The target was a PepSY domain-containing protein from Thermaceae, possibly a single domain of a larger chain. Its binding site combined part of a helix, a stretch of glutamate-rich β-sheet and the C-terminal tail. The binder was a nanobody of 124 residues.

Target sequence: MLEVKEAVRIAMDYIQSLYSEKQLPELRLEEVELTPDNQFWEVTLSFVVREPTAYLSLGEAARTREYKVFRINAETGQVQSMKIRRF

Starting nanobody: QVQLVESGGGLVQPGGSLRLSCAASGFNLGGYGMGWFRQDPGKEREFVAALEPLGDSAAYADSVKGRFTISRDNAKNTLYLQMNNPKPEDTAVYYCARRRPRGSINSAGGYAYWGQGTQVTVSS

Predicted starting complex, target first:
């Protein structure tokens, strides 16, 4: 079975292969857990989303974080999915 | 079910040391942000230390920097707080907690699951 650190490395490599460095500012590991059936690692990564704002609040740009959850096969390391994680 | 159980509290003398333990069950402790908080009667829980997922990146309250060390043992699914050179001001009930998604590192409101606490008393 794939070790947890390797699952995180796979998720990091996967998202960085799809997005430019400018699209992933402050990329961060939030959580990692094994699915109840032990078949997948679920890795949650986040990064800052910088929005253009109408300057209605004078001098503040909106900053939020987007969260992605990766489902990674715990035996093979294959990324099954990458989805937006909503809370 | 997620459970956290603190142990290792007790009486410690000036110049001594004490190690607190927090045994986790129902989840892999290493995959989450974890923290230690402390509380005096009638007061809010005060941040002590936090450890980020998987790595050894830690944050500490200024009052404990250089004296306390947070760590974990993934094989035992256990979080530790090593308390060196404790002071009377460190007397409190100590709690471990698991950080919630999007939770602040240094605020009790950023944590979802809590242990029952272990009393630490520094004699003087």
């Amino acid at each position: 079975m794939l070790e947890v650190k390797e699952a995180v490395r796979i998720a990091m490599d996967y998202i960085q292969s799809l997005y430019s460095e400018k699209q992933l500012p402050e990329l961060r590991l939030e959580e990692v857990e094994l699915t109840p059936d032990n078949q997948f690692w679920e890795v949650t990564l986040s990064f800052v989303v910088r929005e253009p704002t109408a300057y209605l609040s004078l001098g503040e740009a909106a900053r939020t974080r987007e969260y992605k959850v990766f489902r990674i096969n715990a035996e093979t390391g294959q990324v099954q999915s990458m989805k937006i994680r909503r809370f | 079910q997620v459970q956290l159980v603190e142990s290792g509290g007790g009486l410690v003398q000036p110049g001594g040391s004490l190690r607190l333990s927090c045994a986790a069950s129902g989840f892999n402790l290493g995959g989450y942000g974890m923290g230690w908080f402390r509380q005096d009667p009638g007061k809010e829980r005060e941040f002590v230390a936090a450890l980020e997922p998987l790595g050894d990146s830690a944050a500490y309250a200024d009052s404990v920097k250089g004296r306390f060390t947070i760590s974990r043992d993934n094989a035992k699914n256990t979080l530790y707080l090593q308390m060196n050179n404790p002071k009377p001001e460190d007397t409190a009930v100590y709690y471990c907690a698991r950080r919630r998604p999007r939770g602040s590192i240094n605020s009790a409101g950023g944590y979802a699951y809590w242990g029952q606490g272990t009393q630490v008393t520094v004699s003087s």

Residues are numbered sequentially along each chain, without an antibody numbering scheme. Every structure described here, and every gain or loss in binding, was estimated by computation and not measured.

In the starting model, the nanobody's CDR1 loop lay along target strand residues E31 to E33. CDR2 met a hydrophobic patch formed by the target's V4, V8, L29 and V32, while CDR3 reached its Y67 and F87. Each mutant was built from and compared with the working design, meaning the best sequence up to that point.

## Mutant 1: P101F

The mutation P101F replaced a CDR3 proline that touched only F87 of the target. Predicted binding became stronger, and F101 entered the working design. The phenylalanine kept the F87 contact and also reached target Y67, R85 and R86. Its broad ring probably covered surface that the compact proline had left exposed.

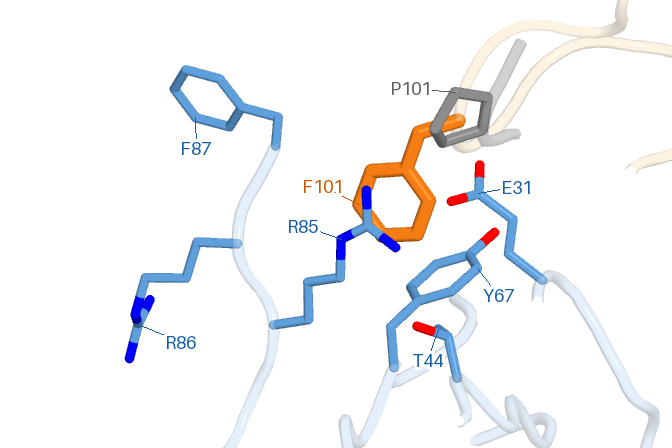
P101F near target Y67, R85, R86 and F87, with the old side chain in gray, the new one in orange and target residues in blue. The close-ups each come from a single predicted structure, whose polar contacts are dashed; the text follows the consensus of the predictions, so the two can differ.

## Mutant 2: P53G

In CDR2, P53 rested against target L29, and P53G removed its side chain. Predicted binding was far weaker, so proline stayed. No reliable bound arrangement emerged for the mutant. Glycine may have both given up a hydrophobic contact and loosened a loop that proline had held in shape.

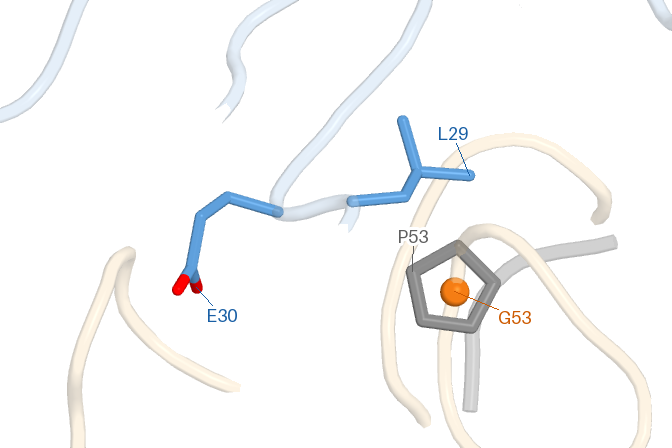
P53G overlaid on the earlier design's pose, beside target L29 and E30.

## Mutant 3: R102V

R102V shortened a CDR3 residue that, in the working design, lay against target Y67. The result was much weaker predicted binding, and the mutation was discarded. Valine touched target F87 instead, while the binder's F101 picked up target E30, E31 and T44. These additions apparently did not make up for losing the arginine, whose flat guanidinium group suits an aromatic neighbor such as Y67.

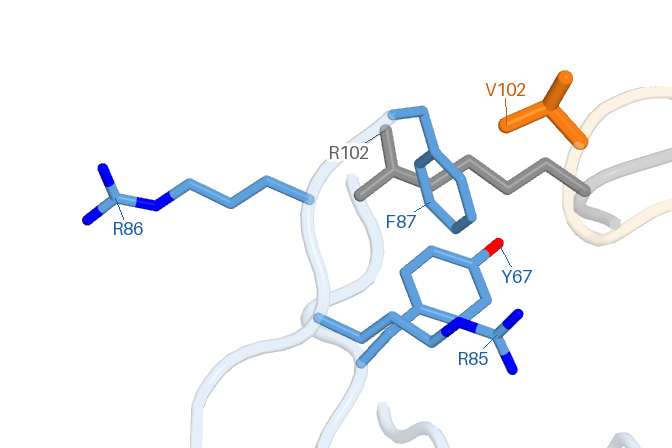
R102V with target Y67, R85, R86 and F87.

## Mutant 4: Y32W

Y32 of CDR1 contacted target E31 and E33 and formed a hydrogen bond to the latter. Y32W greatly weakened predicted binding, and tyrosine was retained. The mutant could not be placed on the target with confidence. Tryptophan lacks the tyrosine hydroxyl, and its wider ring may have fitted poorly against the strand.

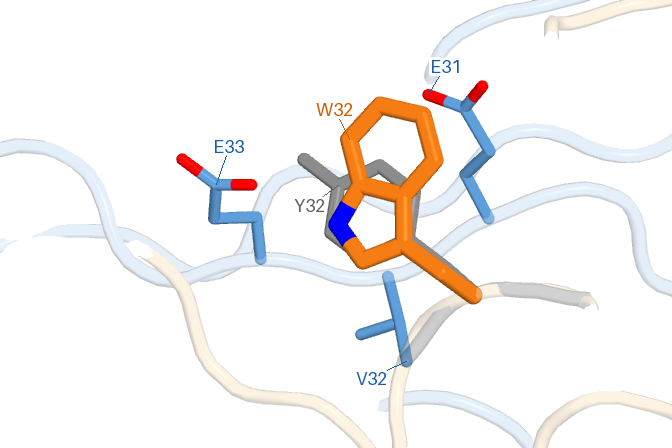
Y32W overlaid on the earlier design's pose, along target E31, V32 and E33.

## Mutant 5: F101V

F101V put a small, branched side chain in place of the CDR3 ring that spanned target Y67, R85, R86 and F87. Binding was predicted to be weaker, so F101 remained. Valine kept Y67 and F87 and added target E30 and E31, but it lost R85 and R86. The binder's L54 also parted from target V32. Valine was probably too short to cover the tail as the ring had.

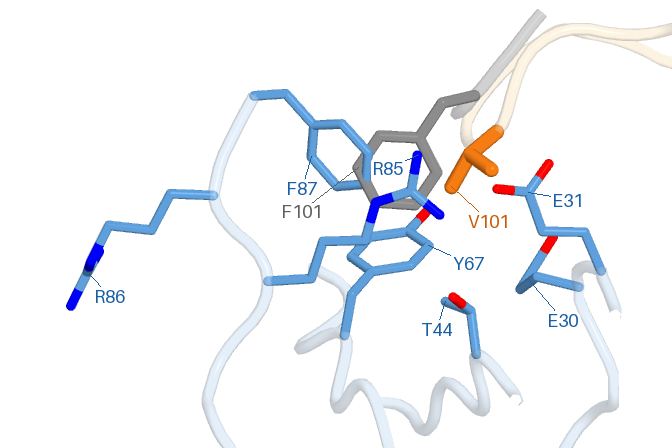
F101V among target E30, E31, T44, Y67 and R85 to F87.

## Mutant 6: P53I

P53I exchanged the CDR2 proline next to target L29 for a larger hydrophobic residue. This mutant was far weaker in predicted binding and was set aside. Its position on the target was uncertain. Since both glycine and isoleucine fared poorly, the loop probably depended on proline's constrained backbone more than on hydrophobicity alone.

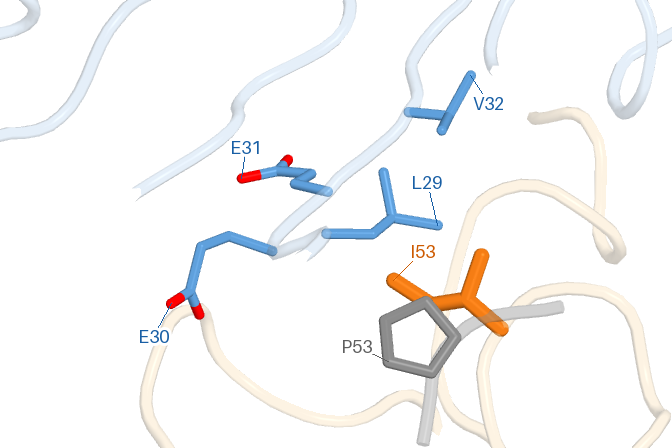
P53I beside target residues L29 to V32.

## Mutant 7: L54Y

L54 of CDR2 sat among target V4, V8, L29 and V32, where helix met strand. With L54Y, predicted binding weakened, and the working design kept leucine. Tyrosine touched only V4. A branched aliphatic side chain seems to have nestled into this patch more readily than a long, rigid ring with a polar tip.

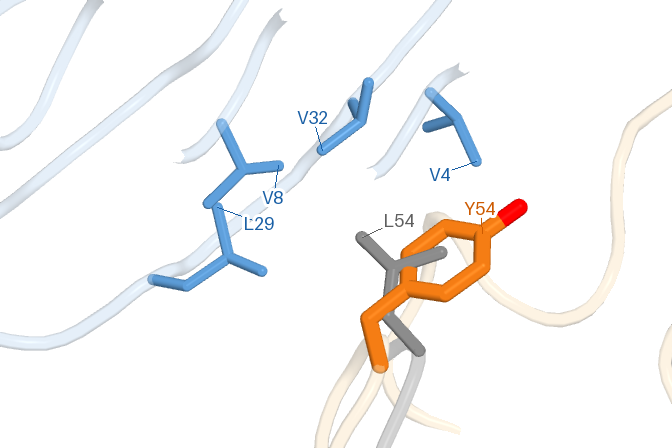
L54Y with target V4, V8, L29 and V32.

## Mutant 8: G31D

G31D added an acidic side chain to a CDR1 residue whose backbone was hydrogen-bonded to the backbone of target V32. Much weaker predicted binding followed, and the mutation was dropped. There was no dependable model of the contacts. One plausible cause was the cost of bringing a carboxylate close to both nonpolar side chains and the target's acidic strand.

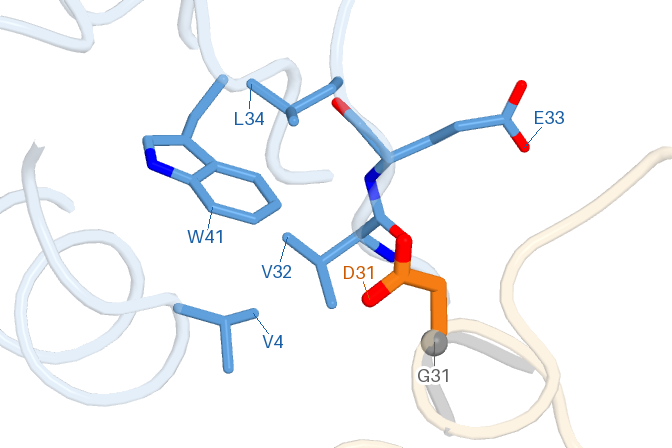
G31D overlaid on the earlier design's pose, near target V4, V32, E33, L34 and W41.

## Mutant 9: F101M

F101M substituted a flexible chain for the CDR3 ring lying against target Y67, R85, R86 and F87. The prediction was for weaker binding, and phenylalanine again stayed. Methionine reached target E30, E31, T44, Y67 and F87 but, like valine, missed R85 and R86. Elsewhere, binder Y32 lost its packing against target E33, and binder L54 lost target V32. Together, the two replacements suggested that a flat aromatic surface suited this position better than a nonpolar chain.

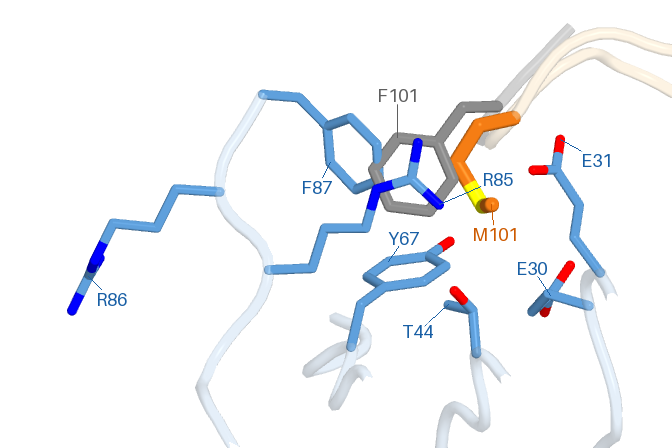
F101M among target E30, E31, T44, Y67 and R85 to F87.

## Mutant 10: G31Y

G31Y placed an aromatic ring on the CDR1 glycine, whose only contact had been its backbone hydrogen bond to target V32. The mutation strengthened predicted binding and joined F101 in the working design. Tyrosine preserved that bond and added packing against target V4, V32 and W41, probably covering nonpolar surface that glycine could not reach and aspartate did not suit. The gain came even though binder L54 lost target V32 and binder R99 now lay near the like-charged target R28.

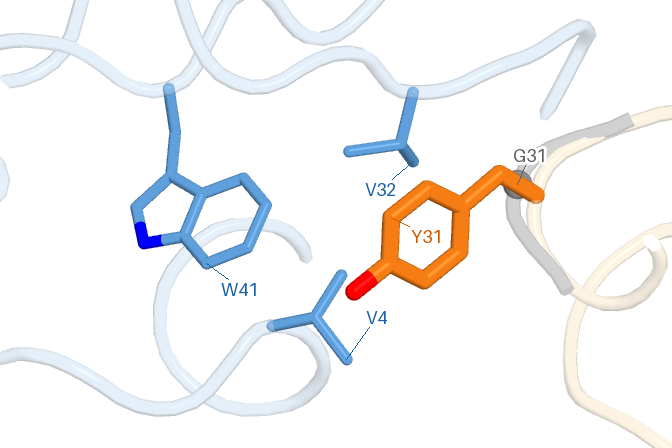
G31Y with target V4, V32 and W41.

## Mutant 11: R99L

R99 of CDR3 formed a salt bridge with target E30 while lying close to the positive charge of target R28. R99L, which made the position neutral, left predicted binding far weaker and was not kept. The mutant had no well-defined placement on the target. Losing the salt bridge probably cost more than any relief from repulsion could return.

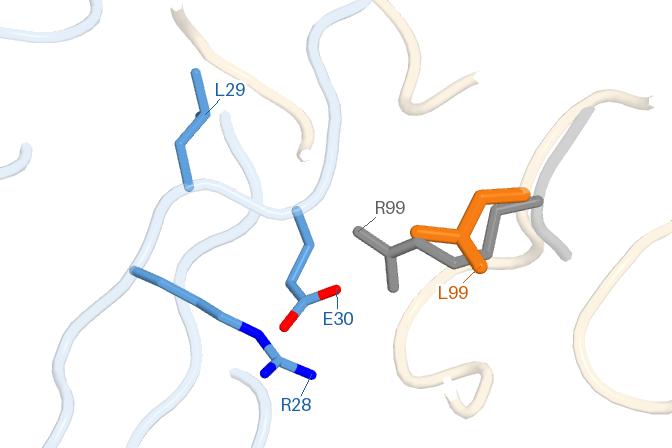
R99L overlaid on the earlier design's pose, beside target R28, L29 and E30.

## Mutant 12: R99M

R99M replaced the same arginine, near target R28 and paired with E30, with an unbranched neutral chain closer to it in shape. Predicted binding was again much weaker, so R99 was retained. This complex was also too uncertain to interpret. Two differently shaped hydrophobic residues had now fallen short, which pointed to the charged end of arginine as the likely requirement.

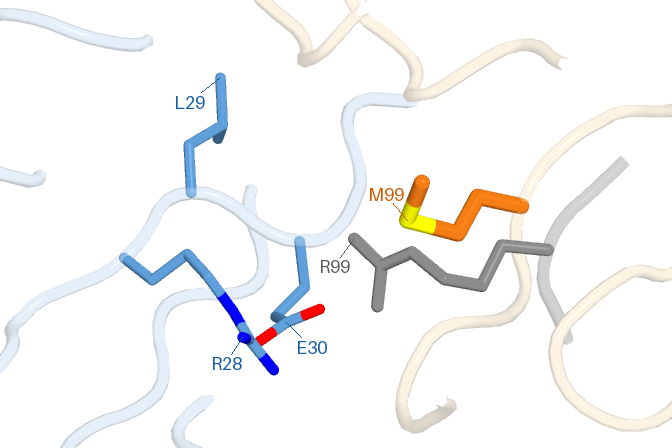
R99M beside target R28, L29 and E30.

## Mutant 13: R102H

R102H introduced a small aromatic ring where the CDR3 arginine touched target Y67. Stronger binding was predicted, and H102 was carried forward with Y31 and F101. Histidine contacted both Y67 and F87 of the target, whereas valine had reached only F87. The neighboring F101 gained target E31 and T44 while giving up R86, and binder R99 was no longer close to target R28. The benefit may have come from fitting a planar ring against two aromatic residues, from these adjustments along the loop, or from both.

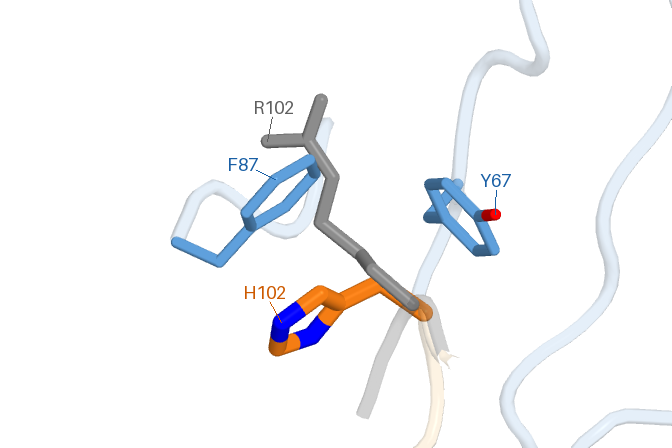
R102H with target Y67 and F87.

## Mutant 14: Y31R

Y31R put a long, positively charged side chain in place of the CDR1 tyrosine, which covered target V4, V32 and W41 and bonded to the V32 backbone. Predicted binding weakened sharply, and tyrosine stayed. Arginine still touched V32 and W41, but the V4 contact and the backbone hydrogen bond disappeared, and the nanobody shifted on the target. Despite the glutamates nearby, this spot appeared to prefer an uncharged ring.

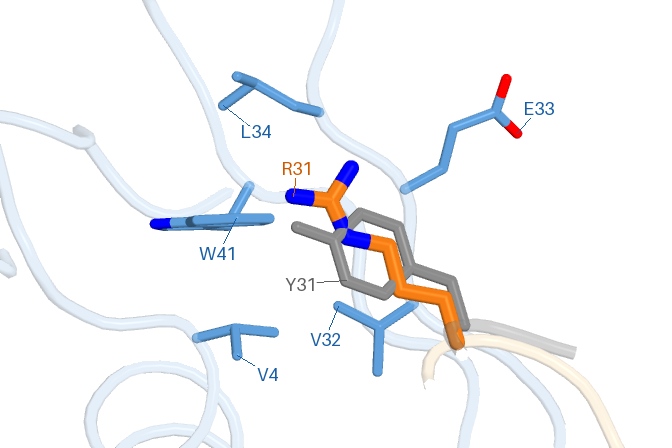
Y31R near target V4, V32, E33, L34 and W41.

## Mutant 15: Y31S

Y31S kept a hydroxyl group but removed the binder ring that lay against target V4, V32 and W41. The mutant was predicted to bind far more weakly and was discarded. No trustworthy bound structure was obtained. Serine was presumably too small to cover the patch, consistent with the ring supplying much of tyrosine's advantage.

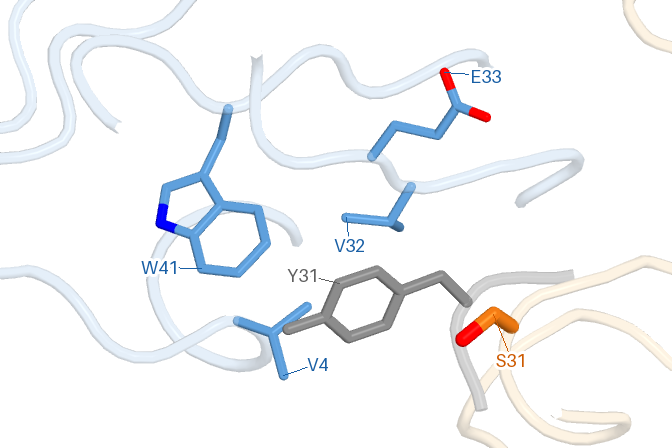
Y31S near target V4, V32, E33 and W41.

## Mutant 16: H102I

H102I exchanged the CDR3 histidine touching target Y67 and F87 for a branched aliphatic residue. Predicted binding became much weaker, so histidine remained. The model was too uncertain to show new contacts. Isoleucine and valine both branch at the β-carbon and lack the planar, polar group of histidine or arginine, and either feature could explain their results here.

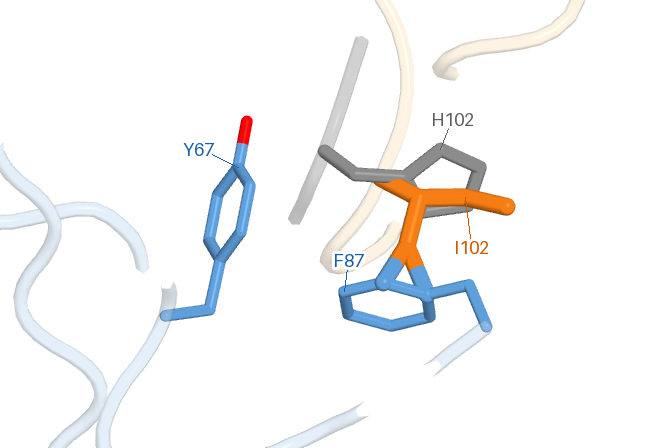
H102I with target Y67 and F87.

## The final design and the target's preferences

The best design was G31Y+P101F+R102H. Its predicted binding was far stronger than that of the starting nanobody, and its interface was modelled with confidence.

Final nanobody: QVQLVESGGGLVQPGGSLRLSCAASGFNLGYYGMGWFRQDPGKEREFVAALEPLGDSAAYADSVKGRFTISRDNAKNTLYLQMNNPKPEDTAVYYCARRRFHGSINSAGGYAYWGQGTQVTVSS

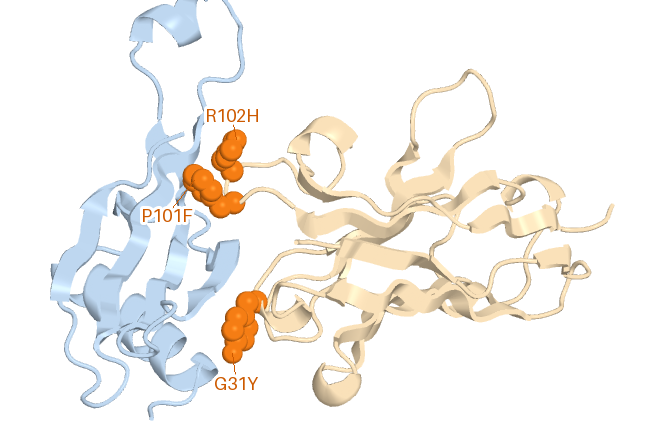
The whole final complex, with the target in pale blue, the binder in pale orange and the side chains that differ from the start as orange spheres.

The predictions favored aromatic side chains in two regions of the site. At binder position 31, tyrosine covered target V4, V32 and W41 while keeping the backbone hydrogen bond to V32. In CDR3, phenylalanine at 101 spanned target E31, T44, Y67, R85 and F87, and histidine at 102 shared Y67 and F87 with it.

Four original binder residues were preferred to every replacement tried. Y32 lay against target E31, the rigid P53 met target L29, and the aliphatic L54 finished against target V4, K5 and L29. R99 supplied a positive charge for target E30.

The predictions argued against charged residues or serine at 31, aliphatic substitutes for the rings at 101 and 102, glycine or isoleucine at 53, and neutral hydrophobic chains at 99. They also disfavored extra bulk in the form of tryptophan at 32 or tyrosine at 54. Overall, they favored a binder that laid rings against the target's aromatic residues while preserving the backbone hydrogen bond, the compact CDR2 contacts and the salt bridge.